Designing a minibinder against phosphoribosyl-AMP cyclohydrolase

This site on phosphoribosyl-AMP cyclohydrolase is mostly loop, rich in glycine and small polar residues, with a short stretch of strand beside it. The chemical problem is how to grip a surface that offers plenty of backbone and few large hydrophobic side chains, while making up for the water that its polar groups give up.

Target sequence: MTSTPQPSRPSSLDAEIAARLKRSADGLVPAIAQQYDTGEVLMLGWMDDEALHRTLTTGRCTYWSRSRGEYWVKGDTSGHVQYVKSVALDCDADTVLVKVDQVGAACHTGAHTCFDADVLLKDGDSGVPAADQ

Starting binder, 86 residues: GVEELRERMMRFYREEGITREILRKLVELLRPGDEEVDDLVRFFREEGLNFEAYGIASPLLSFSHMEFLDFMSGFVYRVQQDLARQ

Modelled complex:
């Protein structure tokens, strides 16, 4: 079953923050989850205003699922919680960075990060010839 | 609750003997991110594992899809860690 994500929903997000956000057409901003101590990028999710509000106020990283049309809190059923350490907007406020304390899997495949399994280019990869070296 | 369901899932893993090869196949099944409980039941049946006997599938049907994916990520991770200690 497929549903269209709702582009906007009620929210208690701070009005000054809400006024600054540069949202996509469907009312969302991308949110990068980064491990606070190692600097690893764990995953990218999407937030509407209310997801950001819950992330800022509950200490639990909360996302909006576009494909399922629902809020979800990472770790509620896995136990692999993303505990919020800091939240920042990028320079033009169209992206959220959430530094989290996460133990265990960020990825639904069970991997620690979502970016570990399908590497397209690695430093020193023989697939990129040195033209002038 | 969820903690008991996690315990049933780990008991299933240990008693039925999920191998590294089966785990690898499960990870590939889960990769697209649109799998449902029925896909999981079919997968384990095809691998010859008696998943349905553990009382797991019915409680999983009560999860939202995102809750189901989150639960499965935890299971895969825990099995990976357990196998690595062997």
């Amino acid at each position: 079953m497929t549903s269209t994500p709702q582009p906007s929903r009620p929210s208690s997000l701070d009005a000054e923050i809400a006024a600054r956000l540069k949202r996509s057409a469907d009312g969302l901003v991308p949110a990068i989850a980064q491990q606070y101590d190692t600097g690893e990028v764990l995953m990218l999710g999407w937030m509407d205003d209310e997801a950001l509000h819950r992330t800022l106020t509950t200490g639990r990283c909360t996302y909006w699922s576009r494909s399922r049309g629902e809020y979800w809190v990472k770790g509620d059923t896995s136990g692999h919680v993303q505990y919020v350490k800091s939240v920042a907007l990028d320079c033009d406020a169209d992206t959220v960075l959430v530094k989290v304390d996460q133990v265990g899997a960020a990825c639904h495949t069970g991997a620690h990060t979502c970016f570990d399994a399908d590497v397209l280019l690695k430093d020193g990869d023989s697939g990129v010839p040195a033209a002038d070296q | 609750g969820v903690e008991e369901l996690r315990e049933r899932m780990m008991r299933f893993y240990r008693e039925e003997g999920i191998t590294r090869e089966i785990l690898r196949k499960l990870v590939e099944l889960l990769r697209p991110g649109d799998e449902e409980v029925d896909d999981l039941v079919r997968f384990f049946r095809e691998e010859g594992l008696n998943f349905e006997a553990y009382g797991i599938a019915s409680p999983l049907l009560s999860f939202s899809h995102m809750e189901f994916l989150d639960f499965m990520s935890g299971f895969v991770y825990r099995v990976q860690q357990d196998l690595a200690r062997q």

All structures and binding effects here come from in silico prediction, with nothing measured. The binder meets the target mainly through helix 5 and the loop before it, with further contacts from helices 1 and 2. Mutations are always in the binder, and each variant is built on and compared with the parent sequence, meaning the best design so far.

1. R6→L/Y77→G underperforms in silico by a wide margin. In the parent, R6 of helix 1 hydrogen bonds to the backbone of target T77, while Y77 of helix 5 rests against target H80, G104 and A105. Leucine has no side-chain donor and glycine has no side chain. The variant cannot be placed reliably, and either mutation could be responsible.

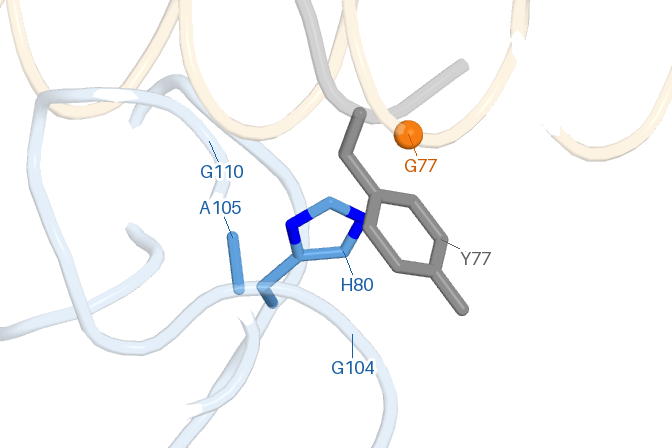
Y77→G overlaid on the parent pose near target H80, G104 and A105, with the old side chain gray, the new one orange and target residues blue. Each close-up shows one of several predicted models, with close polar atoms joined by dashes; the discussion ignores those that don't recur across predictions.

2. Y77→L alone is strongly disfavored by the calculation, with no dependable binding mode. Leucine keeps the position hydrophobic, so that property appears insufficient. The reach and flat face of tyrosine probably suit target H80 and the small residues G104 and A105.

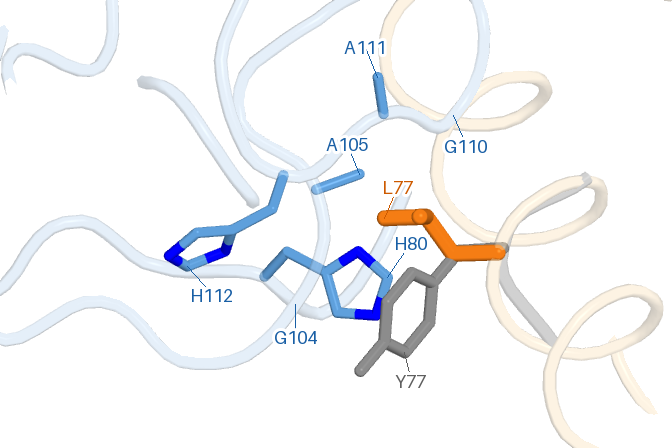
Y77→L overlaid on the parent pose, with target H80, G104, A105 and G110.

3. R6→D comes out far behind in the prediction. Arginine donates a hydrogen bond to the backbone of target T77, which the shorter, negatively charged aspartate cannot do. No clear pose emerges, but a need for a long donor would fit both this result and variant 1.

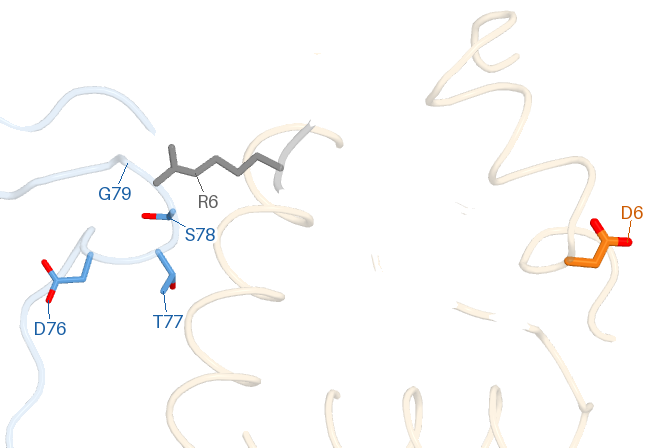
R6→D superimposed on the parent pose beside target D76 through G79.

4. With S64→Y, the modelled interface deteriorates sharply. S64, in the loop before helix 5, hydrogen bonds to E70 on a target strand. Tyrosine also has a hydroxyl, but holds it much farther from the backbone, so it plausibly overshoots or crowds the site. The variant's placement is uncertain.

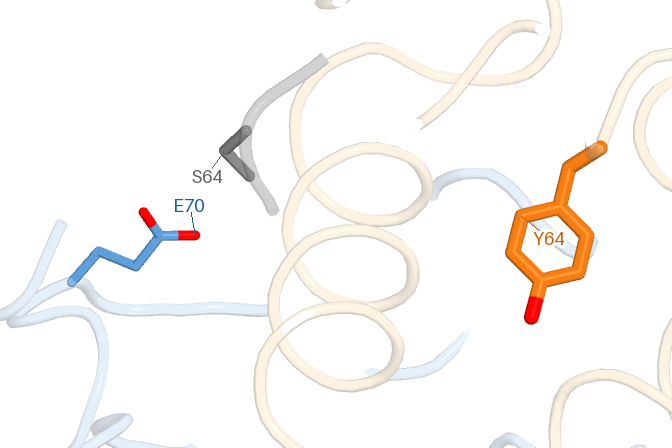
S64→Y laid onto the parent pose next to target E70.

5. L69→D underperforms badly in silico. This helix 5 leucine only grazes target H108, so its direct contact does little to explain why the variant has no settled pose. A charge here may disturb the binder's own packing or be costly to bury.

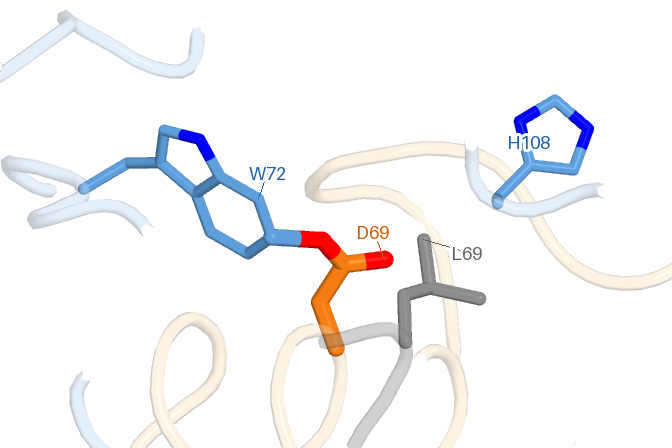
L69→D with target W72 and H108.

6. The calculation heavily disfavors F63→R/G74→V. The loop residue F63 lies against target T77, and G74 of helix 5 skims target S78 and H80. One mutation replaces an aromatic ring with a charged chain, and the other adds bulk close to the target. With both present and no trustworthy pose, their effects cannot be separated.

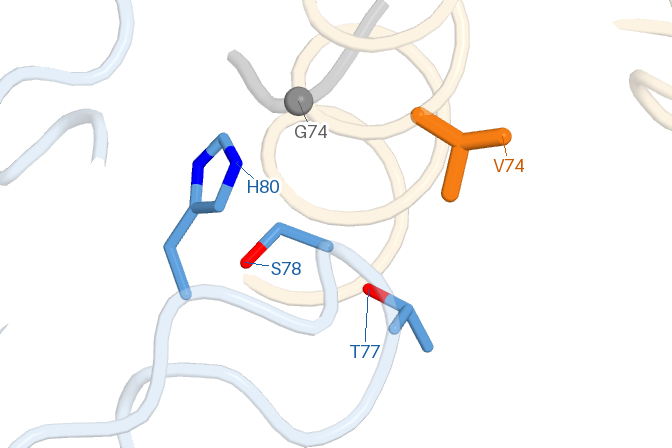
G74→V overlaid on the parent pose near target T77, S78 and H80.

7. E67→Q outperforms the parent in silico and is carried forward. Like glutamate, glutamine at this helix 5 position leans on target T77 and keeps a backbone hydrogen bond to it. Nearby, binder M66 gains a backbone hydrogen bond to target E70. Removing a negative charge while keeping the shape may ease the approach to a region containing the target's acidic E70 and D76.

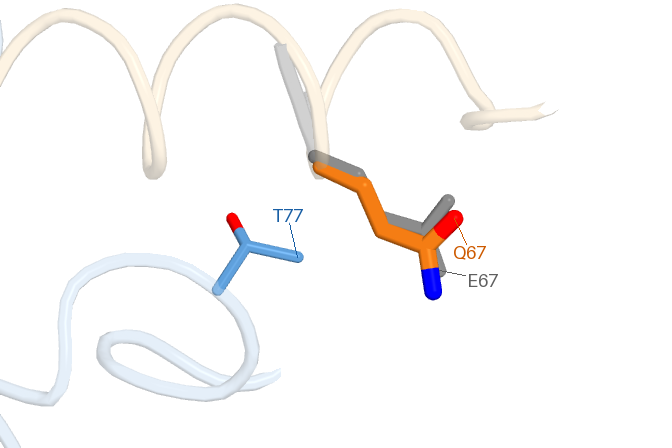
E67→Q beside target T77.

8. F63→D falls far behind the new parent in the prediction, and its docking is unresolved. Phenylalanine covers target T77, whereas aspartate is small and prefers water. Both charged replacements tried here are consistent with a need for nonpolar cover, though only this one isolates the position.

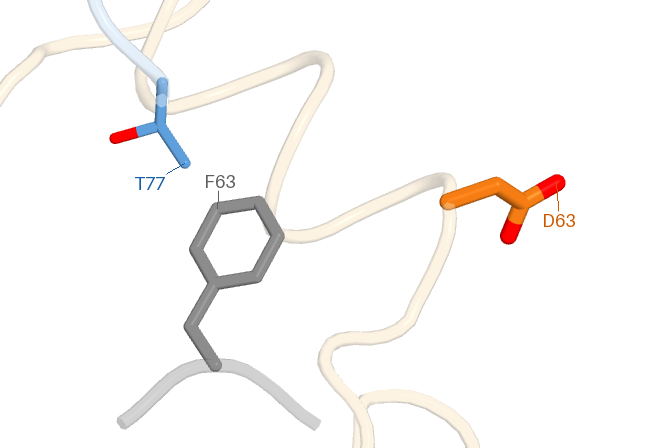
F63→D superimposed on the parent pose at target T77.

9. G33→S makes the modelled interface deteriorate severely, leaving no reliable pose. G33 sits in the loop after helix 2 and only brushes target H108, so the contacts do not explain the loss. The loop may need a backbone conformation that glycine adopts more easily.

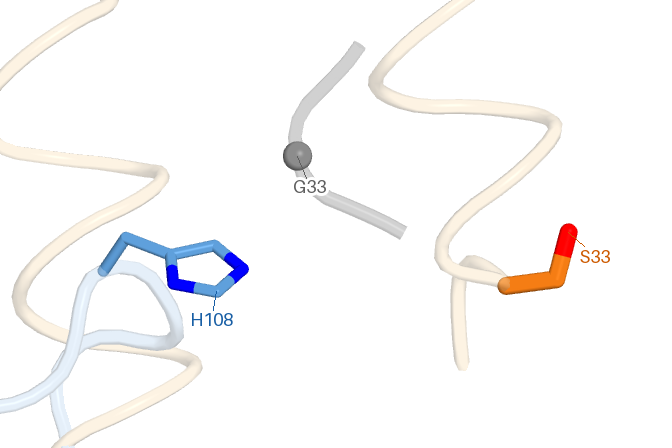
G33→S laid onto the parent pose near target H108.

10. M66→N is strongly disfavored by the calculation. Methionine, early in helix 5, spreads across target S65, R68, E70 and W72. Asparagine keeps the backbone hydrogen bond to E70, adds a side-chain one and still touches E70 and W72, but loses S65 and R68. Elsewhere, binder R31 leaves target T109, and binder S73 loses a hydrogen bond to target K74. The added polar contact apparently cannot replace the coverage of a long, flexible, nonpolar chain.

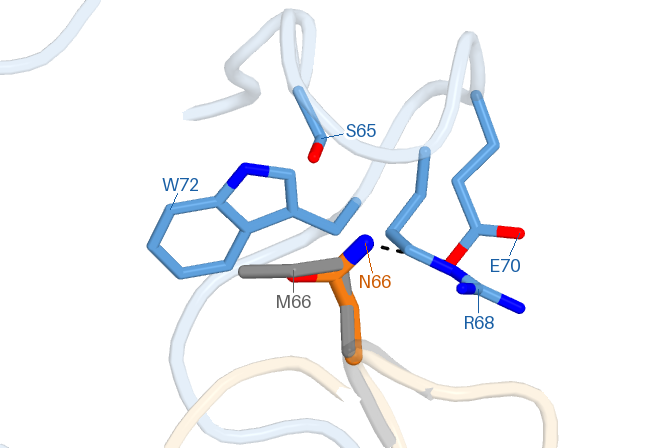
M66→N among target S65, R68, E70 and W72.

11. H65→Q underperforms by a large margin in silico. At the start of helix 5, histidine lies against target R68, and a flat ring can stack well with arginine. Glutamine remains polar but lacks the ring, which may be why no convincing pose is found.

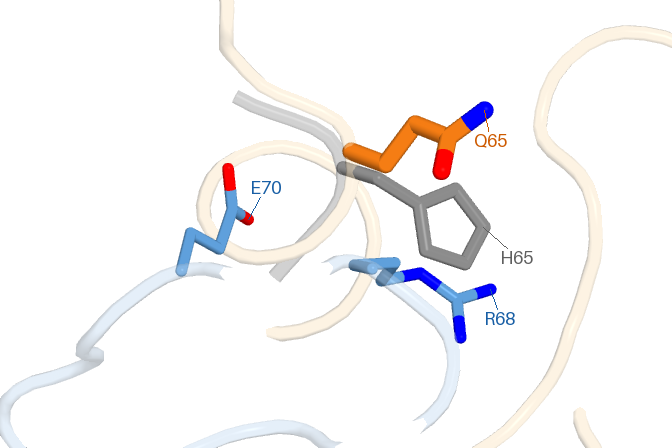
H65→Q with target R68 and E70.

12. S64→Y/Y77→L comes out far behind in the prediction. It removes both the serine that bonds to target E70 and the tyrosine that now covers target H80, G104, A105 and G110. Each mutation was disfavored alone, and combining them on a parent with Q67 still gives no dependable binding mode.

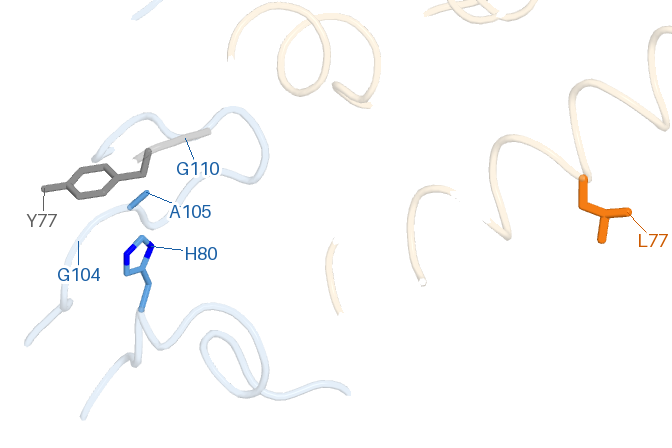
Y77→L overlaid on the parent pose against target H80, G104, A105 and G110.

13. With D70→G, the modelled interface deteriorates drastically. D70 of helix 5 forms a salt bridge with target K74, accepts hydrogen bonds from the backbone of G75, D76, T77 and S78, and bonds to the T77 and S78 side chains. The target loop in effect cups the carboxylate. Glycine offers none of this, which likely explains the lack of a defined pose.

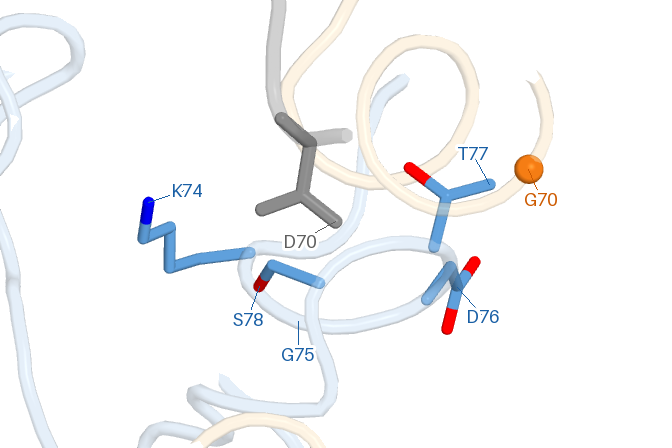
D70→G superimposed on the parent pose at the target loop from K74 to S78.

14. Q80→K is favored by the calculation and joins the parent sequence. Both residues, late in helix 5, make only glancing contact with target T109, G110 and A111. The contacts therefore do not explain the gain, which might reflect longer-range electrostatics or an effect on the helix itself.

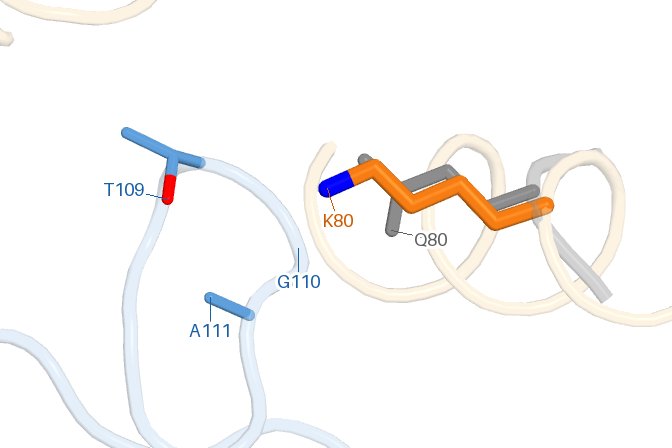
Q80→K near target T109, G110 and A111.

15. R6→N/V27→T underperforms heavily in silico and cannot be positioned with any certainty. Asparagine can donate a hydrogen bond but may be too short to reach the backbone of target T77 as arginine does. V27 of helix 2 lightly touches target T109, and threonine makes that position more polar. The result fits the other R6 variants, although V27→T could contribute.

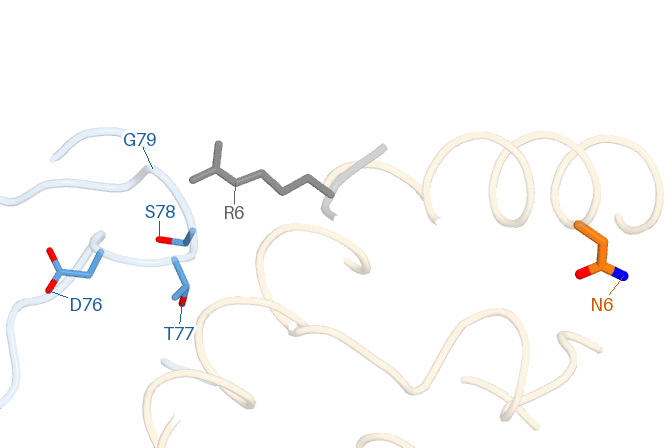
R6→N laid onto the parent pose beside target D76 through G79.

16. L30→I/R78→E comes out ahead in the prediction, and both mutations are kept. In helix 2, isoleucine retains the backbone hydrogen bond to target H108 and adds contact with T109. In helix 5, the arginine's hydrogen bond to the backbone of target S78 gives way to one between glutamate and target H80. Binder R6 also settles against target S78. Closer packing and a suitable partner for the histidine are both plausible benefits, but neither mutation is tested alone.

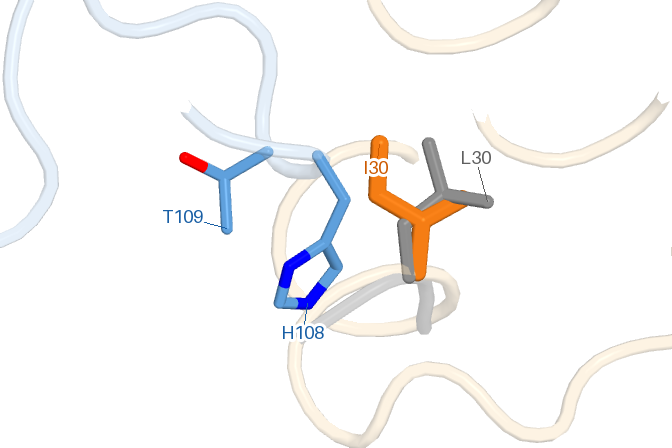
L30→I with target H108 and T109.

17. The calculation strongly disfavors D70→E/K80→E. E70 of the binder keeps the salt bridge to target K74 and hydrogen bonds to the G75 and D76 backbone, and it now touches W72, but the bonds to T77 and S78 disappear. Binder E80 has no steady target contact, and binder S73 loses its bond to target K74. The extra methylene seems to misplace the carboxylate in the loop, though the charge reversal at 80 may also count.

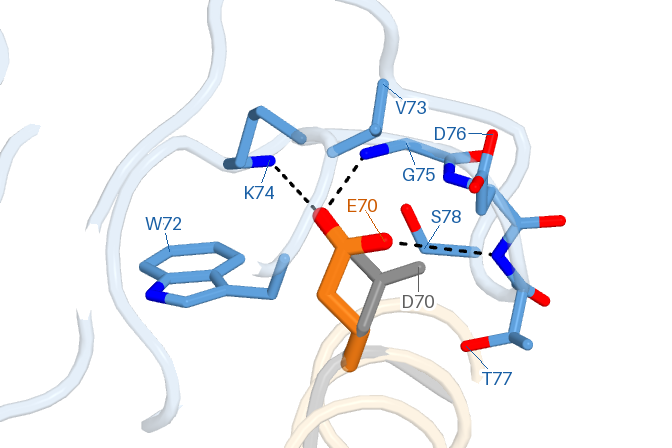
D70→E alongside target W72 through S78.

18. D70→H comes out far behind in the prediction, with no credible pose. Histidine can hydrogen bond, but it is bulkier than aspartate and lacks its negative charge. It probably can neither pair with target K74 nor satisfy the donors along G75 to S78.

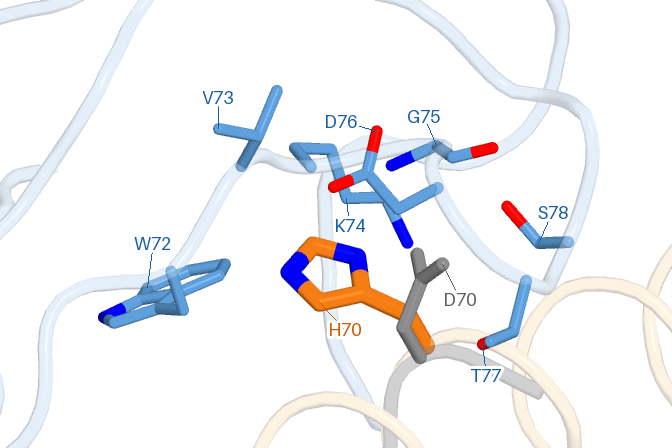
D70→H overlaid on the parent pose, with target W72 through S78.

19. V2→A/D70→T greatly underperforms in silico, and its placement is again unreliable. Alanine trims the helix 1 valine that touches target T77, while threonine offers the K74 to S78 loop a neutral hydroxyl in place of a carboxylate. The other D70 variants make that loss the likelier cause, but V2→A is not isolated.

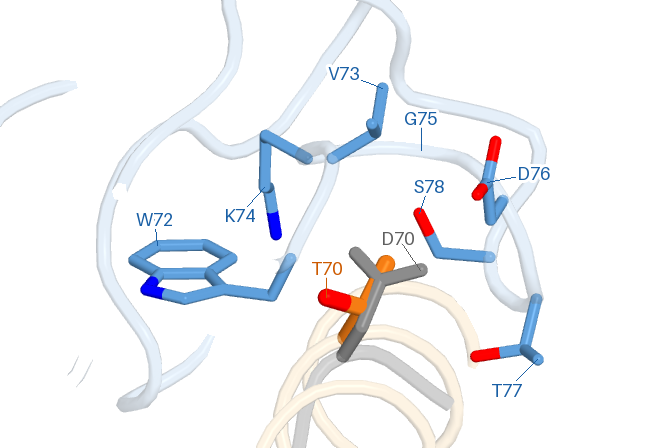
D70→T superimposed on the parent pose, with target W72 through S78.

The best design overall is variant 16, which carries L30→I/E67→Q/R78→E/Q80→K. It comes out far ahead of the start in the prediction, and its interface is modelled with confidence.

Final sequence: GVEELRERMMRFYREEGITREILRKLVELIRPGDEEVDDLVRFFREEGLNFEAYGIASPLLSFSHMQFLDFMSGFVYEVKQDLARQ

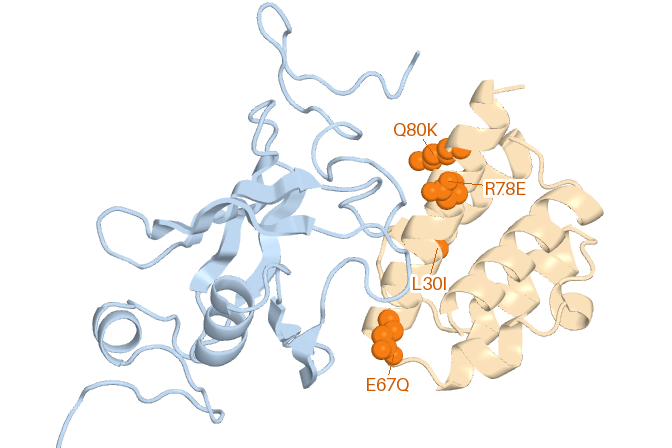
The final complex, with the target pale blue, the binder pale orange and side chains that differ from the start as orange spheres.

The predictions favor a binder anchored by aspartate at 70, whose charge and length suit the target's K74 to S78 loop. Around it, binder V2, F63, Q67 and F71 enclose target T77, and the long donor R6 reaches its backbone. Neutral glutamine is preferred to glutamate at 67. At the target's strands and R68, the calculation favors a small hydroxyl at binder position 64, a ring at 65 and a long nonpolar chain at 66.

On the other flank, the predictions favor tyrosine at 77 against target H80, G104 and A105, with binder positions 30 and 31 making backbone hydrogen bonds to target H108. I30 and E78 are supported as a pair, and lysine is preferred to glutamine at 80 for reasons that remain unclear. The changes to avoid in these models are replacing D70, shortening R6, M66 or Y77, enlarging S64, removing the ring at 65 and putting a charge at 63 or 69. Binder G33 is also best left alone, despite how little of the target it touches.